# Fitting a helical minibinder to a tetratricopeptide repeat protein

The site on this tetratricopeptide repeat protein from Pseudomonadota poses a problem of mixed chemistry. Tyrosines, a histidine and charged groups lie beside a nonpolar stretch of proline and leucine. A binder has to cover the greasy surface while compensating any polar groups that it strips of water.

The target sequence is: MRRESIASLLATALFLSACAQMPAEPAPPVGLTDIAERPAEKALLSGIRAYDDGHYPDAEKQLKSALKLNLSSPKDRASANKYLAFIYCTSNRHSECEASFRAAMQADPAFALTKSEAGHPLWGPVYKRVHP

The starting binder, 71 residues long, is: MLEGVDLDALDDDELYDLLDKTKKEMVKKAEEYIKKNKLSEKDKDKFMAYVNFGMNKLAKFFEEVIEERNQ

All structures and effects here come from comparing computed complexes, not from measurement. Each candidate is built on the working design, meaning the best so far, and is judged against it.

## D45V + Y50K

On the binder's second helix, D45 only grazes target S91, and Y50 has no lasting contact. If D45V + Y50K is engineered into this binder, the target is predicted to find it a tighter partner.

V45 rests against target S91, while K50 stays unengaged, and binder M48 and M55 gain contact with target L122. Valine's closer fit is a plausible cause, but neither substitution is tested alone. Both enter the working design.

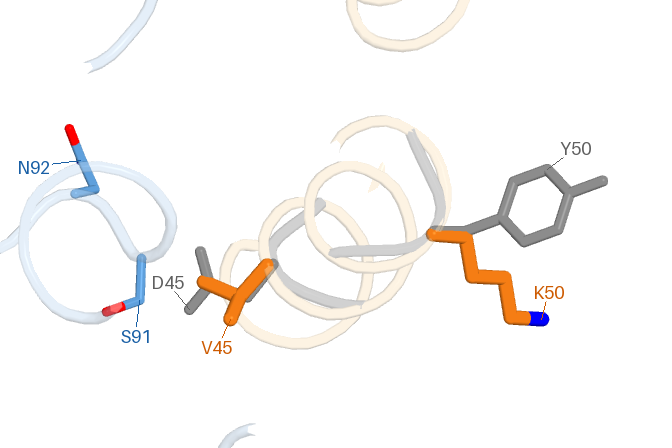
D45V + Y50K is shown with old side chains in gray, new ones in orange, and target S91 and N92 in blue. Here and below, any dashes link polar atoms that lie close in one sampled model; the text goes by what most predictions agree on, which may be fewer bonds.

## D20E

Binder D20, on the first helix, scarcely reaches target G119. Against the working design, the D20E variant wins on predicted affinity.

E20 lies against target G119, although binder M55 loses its contact with target L122. The extra methylene probably supplies reach while preserving the charge. D20E is carried forward.

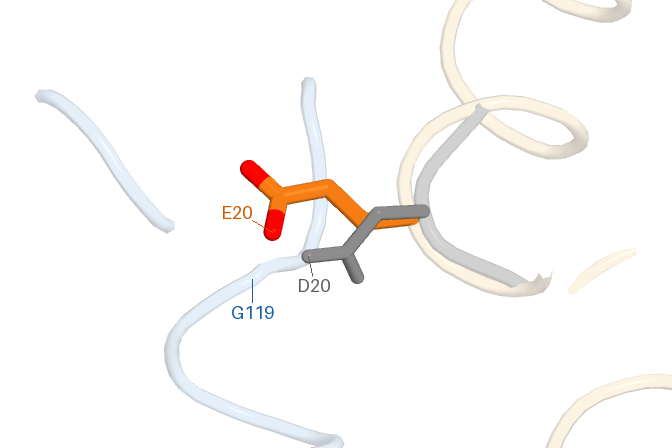
D20E is shown beside target G119.

## K24A

Binder K24, a turn further along, brushes target P121. Should K24A be made, recognition of the target is expected to continue essentially unaltered.

Alanine makes the same marginal contact, suggesting that lysine's long chain and charge add little here. The working design keeps K24.

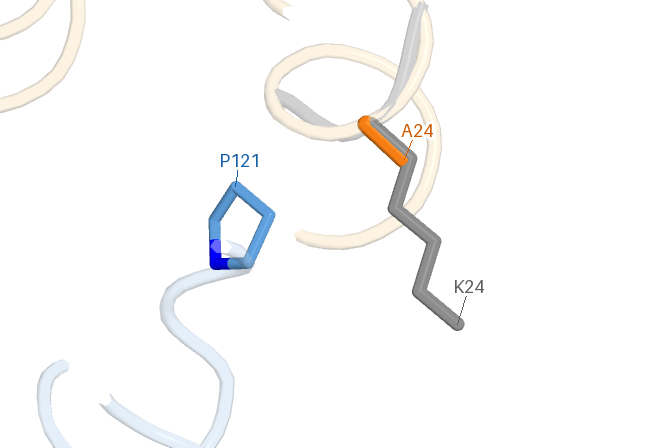
K24A is shown near target P121, with the old binder laid onto the new pose.

## N52K

Binder N52, on the second helix, hydrogen bonds to target Y51, Y56 and H120 and leans on target T90. With N52K engineered in, the target is predicted to find the binder a far looser partner.

No reliable binding arrangement emerges, so new contacts cannot be read. Asparagine's compact amide both donates and accepts hydrogen bonds, a role that the longer, charged lysine probably cannot fill. N52 stays.

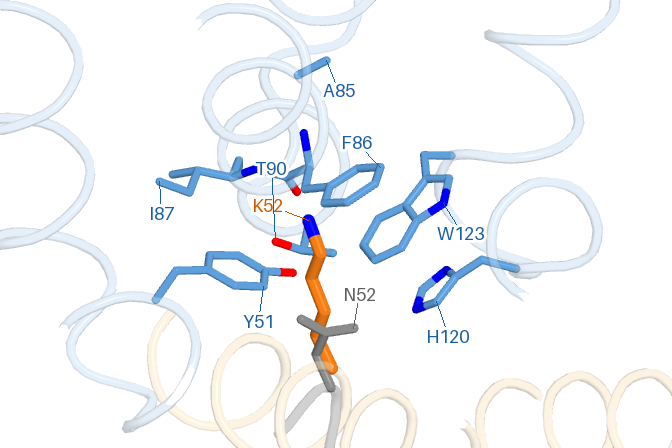
N52K is laid onto the earlier pose among target residues including Y51, T90, H120 and W123.

## V45M

Binder V45 sits against target S91. Compared with the working design, the V45M variant loses on modelled affinity.

Methionine, though longer, only skims that serine. Since aspartate also makes little contact, the spot seems to suit valine's compact, branched, nonpolar shape. V45 is retained.

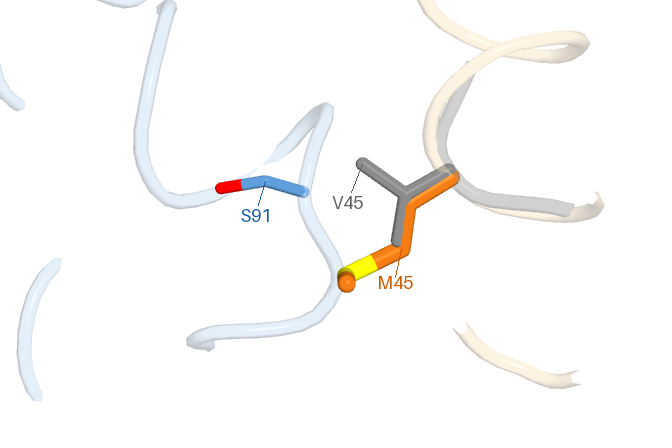
V45M is shown beside target S91, with the old binder laid onto the new pose.

## F53L

On the second helix, binder F53 covers target D53 and G54, and its backbone hydrogen bonds to target Y56. Should F53L be made, recognition is predicted to deteriorate sharply.

Leucine makes only glancing contact with target D52, D53, G54 and Y56. Binder N52 gains a hydrogen bond to target T90, and binder N52 and M55 meet target L122, without making up the loss. A flat ring likely covers this surface better than a branched chain. F53 stays.

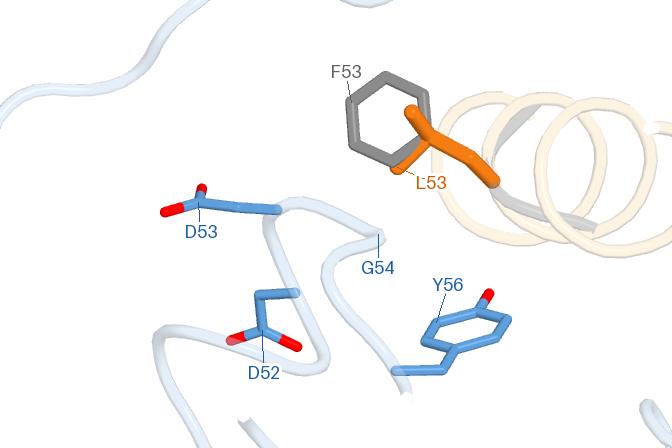
F53L is shown with target D52, D53, G54 and Y56, the old binder laid onto the new pose.

## N52Y + F53W

Binder N52 bonds with target Y51, Y56 and H120, while its neighbor F53 lies over target D53 and G54. If both are enlarged through N52Y + F53W, the target is expected to find a much looser partner.

The candidate cannot be placed with confidence. Crowding is a reasonable guess, but the blame cannot be divided between the substitutions. Neither is kept.

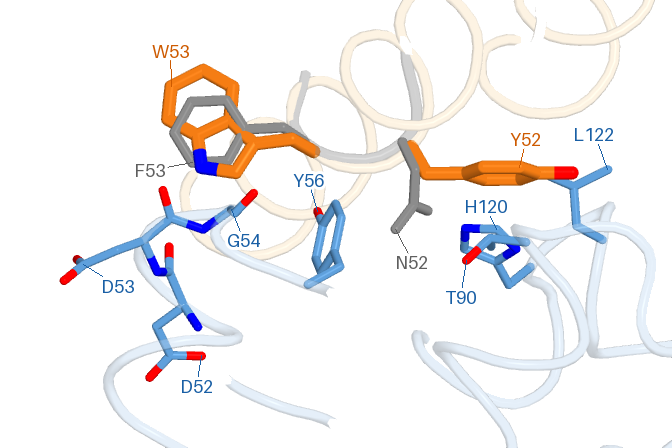
N52Y + F53W is laid onto the earlier pose near target residues including D53, G54, Y56, T90 and H120.

## N52L

This candidate puts a similarly sized hydrocarbon in place of binder N52, whose amide bonds with target Y51, Y56 and H120. Against the working design, the N52L variant loses heavily on predicted affinity.

The modelled complex is too uncertain to inspect. Leucine's side chain cannot hydrogen bond, which suggests that filling the space is not enough. N52 remains.

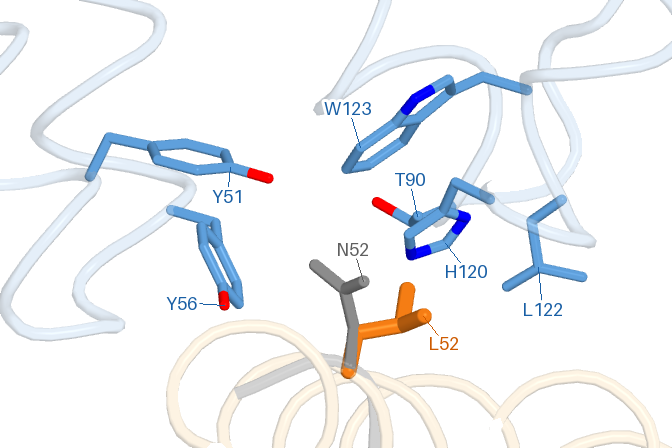
N52L is laid onto the earlier pose, with target Y51, Y56, T90 and H120 among the residues drawn.

## Y16T

Binder Y16, on the first helix, rests on target K115 and S116. Should Y16T be made, computed recognition deteriorates severely.

No trustworthy pose results. Threonine keeps a hydroxyl but is presumably too short to replace the ring's broad contact surface, and it is also less comfortable in a helix. Y16 is kept.

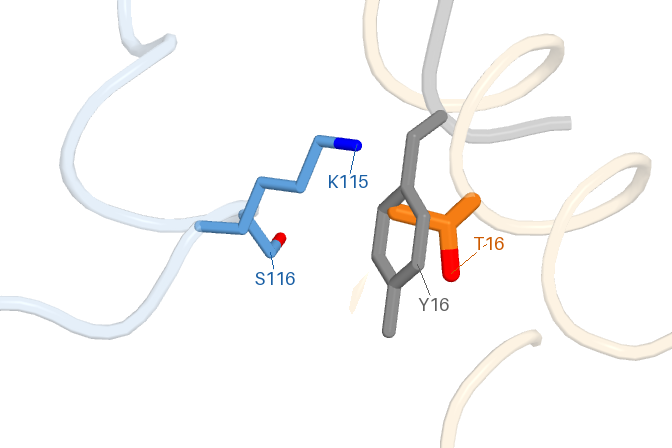
Y16T is shown with target K115 and S116.

## E20I

Binder E20 lies against target G119. If E20I is built in, the target is predicted to find the binder a looser partner.

Isoleucine still meets the glycine, so the contacts do not explain the loss. A polar side chain may suit these surroundings better. E20 stays.

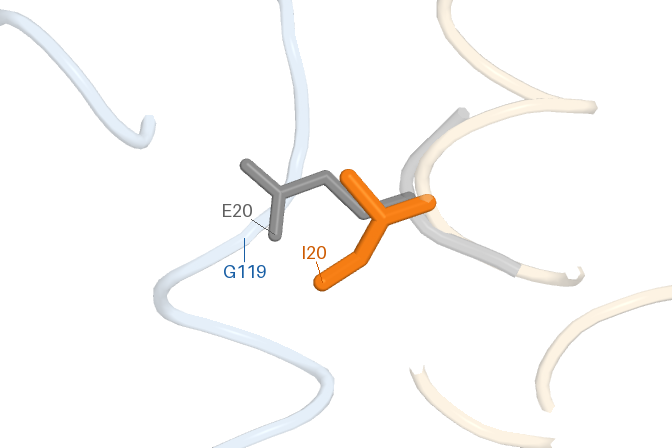
E20I is shown beside target G119.

## D13G

Binder D13, on the first helix, forms a salt bridge with target K115. Set against the working design, the D13G variant loses on computed affinity.

Glycine holds no stable contact with the target. Losing the charge pair is the likely cost, perhaps compounded by a more flexible helix. D13 is retained.

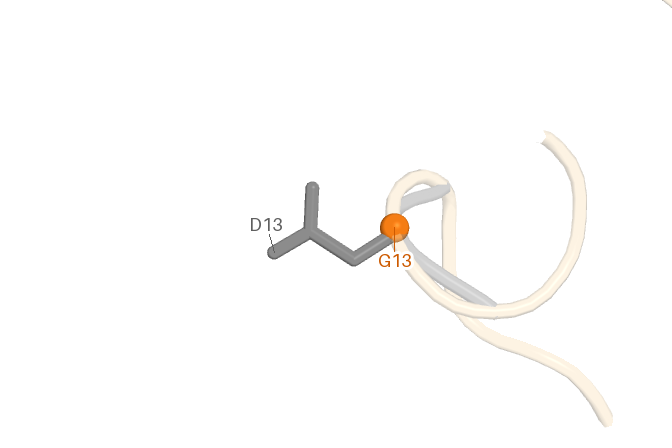
D13G is shown with the old binder laid onto the new pose and no target residue near enough to draw.

## N52S + E63D

Binder N52 bonds with target Y51, Y56 and H120, and binder E63, further along the second helix, touches and hydrogen bonds to target S116. Should N52S + E63D be made, recognition is expected to deteriorate greatly.

The binder's placement becomes uncertain. Both side chains stay polar but shorten, so either may fall short of its partners, and their effects cannot be separated. Neither is adopted.

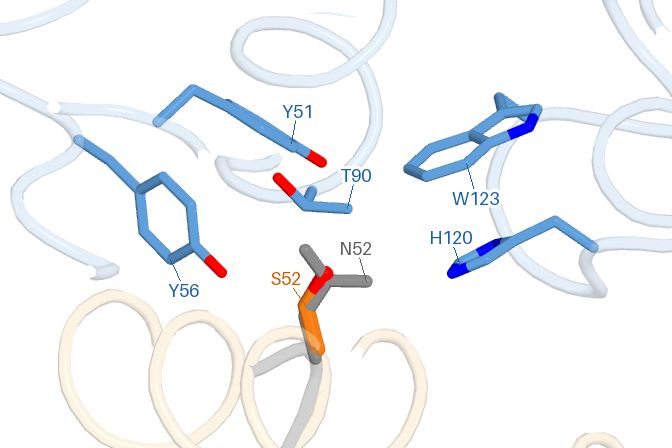
N52S from this pair is laid onto the earlier pose with target Y51, Y56, T90, H120 and W123.

## K23R

Binder K23, on the first helix, hydrogen bonds to the backbone of target S116 and lies along target H120 and P121. If K23R is engineered in, the target is predicted to find a tighter partner.

Arginine keeps the same contacts, so they alone do not account for the gain. Its flat guanidinium group may offer better bonding geometry or a broader packing face. K23R joins the working design.

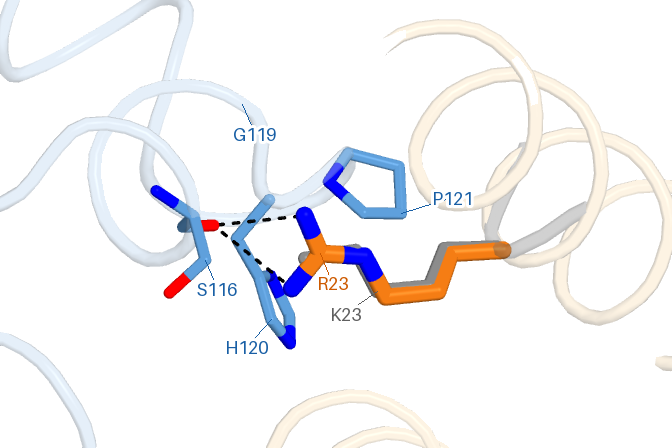
K23R is shown with target S116, G119, H120 and P121, the old binder laid onto the new pose.

## E20N

Binder E20 still contacts target G119. Against the working design, the E20N variant roughly ties on predicted affinity.

Asparagine preserves the contact, so neither negative charge nor glutamate's length appears essential. Taken with aspartate and isoleucine, this suggests a preference for a polar residue that actually settles against the glycine. E20 stays.

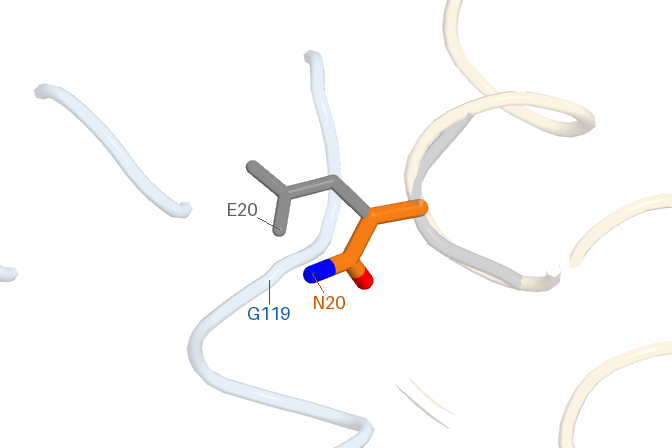
E20N is shown beside target G119, with the old binder laid onto the new pose.

## K24M

Binder K24 has only a passing contact with target P121. Should K24M be made, modelled recognition continues much as before.

Methionine is equally peripheral. Binder R23 gains a hydrogen bond to the backbone of target G119, without evident benefit. As with alanine, the position seems too marginal to matter, and K24 remains.

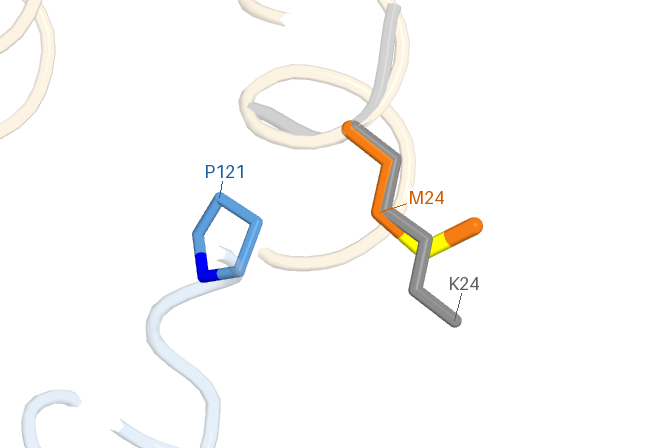
K24M is shown near target P121, with the old binder laid onto the new pose.

## F53H

Binder F53 spreads over target D53 and G54, with a backbone hydrogen bond to target Y56. If F53H is introduced, the target is expected to find an essentially unchanged partner.

Histidine maintains all these interactions. Its contrast with leucine suggests that a flat aromatic ring matters more than hydrophobicity. The working design keeps F53.

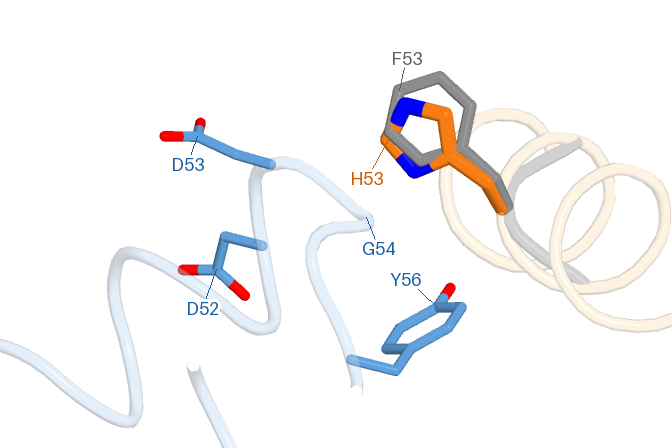
F53H is shown with target D52, D53, G54 and Y56.

## D8Y + N52V

Binder D8 occupies a loop with no persistent target contact, while binder N52 bonds with target Y51, Y56 and H120. Against the working design, the D8Y + N52V variant loses on predicted affinity.

Y8 stays unengaged, and V52 touches target Y56 and T90 without the hydrogen bonds. The pose shifts: binder R23 bonds to the backbone of target G119, binder M55 trades target P121 for L122, and binder V45 leaves target S91. The missing amide is the likelier cause, though the pairing leaves this unproven. Neither substitution is kept.

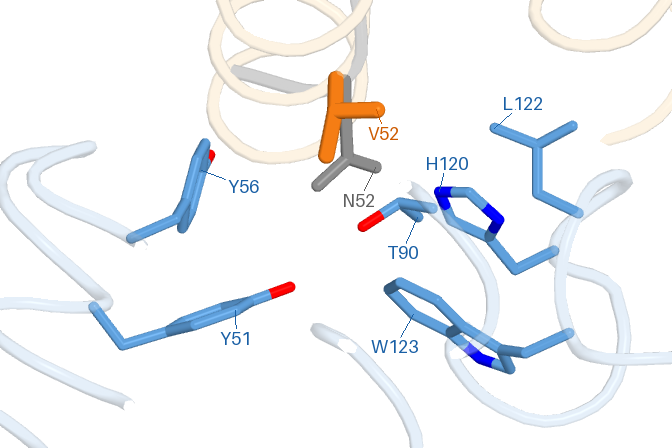
N52V from this pair is shown with target Y51, Y56, T90, H120, L122 and W123.

## G54A

Binder G54, on the second helix, makes no sustained contact with the target. Should G54A be made, recognition is predicted to stay about the same.

Alanine makes none either. It generally favors helices more than glycine does, but no benefit shows here, and the binder keeps G54.

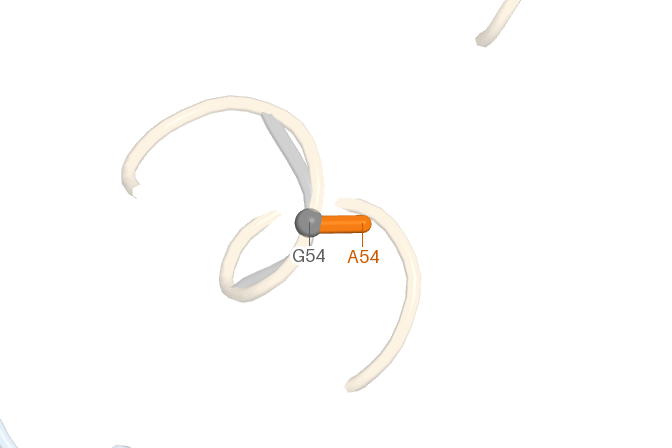
G54A is shown with no target residue near enough to draw.

## D20E + K23R + D45V + Y50K

The best design overall carries these four substitutions. Its modelled interface is confident, and it is predicted to bind far better than the starting binder.

Its sequence is: MLEGVDLDALDDDELYDLLEKTRKEMVKKAEEYIKKNKLSEKDKVKFMAKVNFGMNKLAKFFEEVIEERNQ

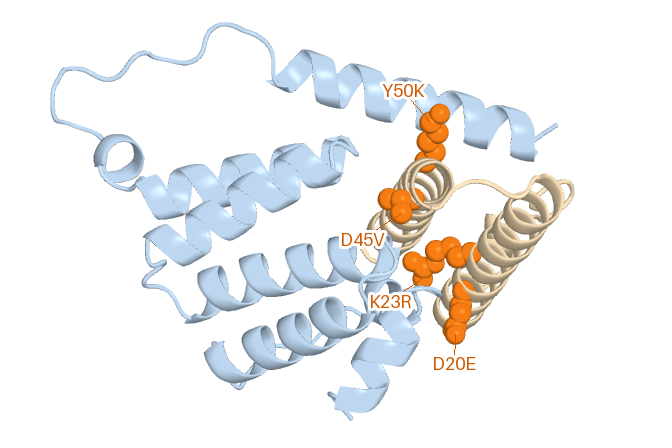
The whole final complex shows the target in pale blue, the binder in pale orange and the substituted side chains as orange spheres.

## What this target wants from a binder

On the binder's second helix, the predictions favor asparagine at 52, bonding with target Y51, Y56 and H120. Every candidate that replaces it fares worse. They also favor a flat ring, phenylalanine or histidine, at 53 and a compact valine at 45.

On the first helix, they favor aspartate at 13 for target K115, tyrosine at 16 over target K115 and S116, glutamate or asparagine at 20 against target G119, and arginine at 23 beside target S116, H120 and P121. Binder positions 24 and 54 tolerate the substitutions tried.

Other modelled contacts are never tested individually. Binder V27 and M55 cover target P121, binder A49 meets target Y56, and binder N56 and E63 bond to target Y51 and S116, respectively. The final complex also pairs binder K60 with target D52 and sets binder F61 against target I6 and L10.

The predictions disfavor giving up the binder's amide at 52, its rings at 16 and 53 or its salt bridge at 13, and they count against methionine at 45 and isoleucine at 20. Matching shape and hydrogen bonding appears to serve this site better than simply adding hydrophobic bulk.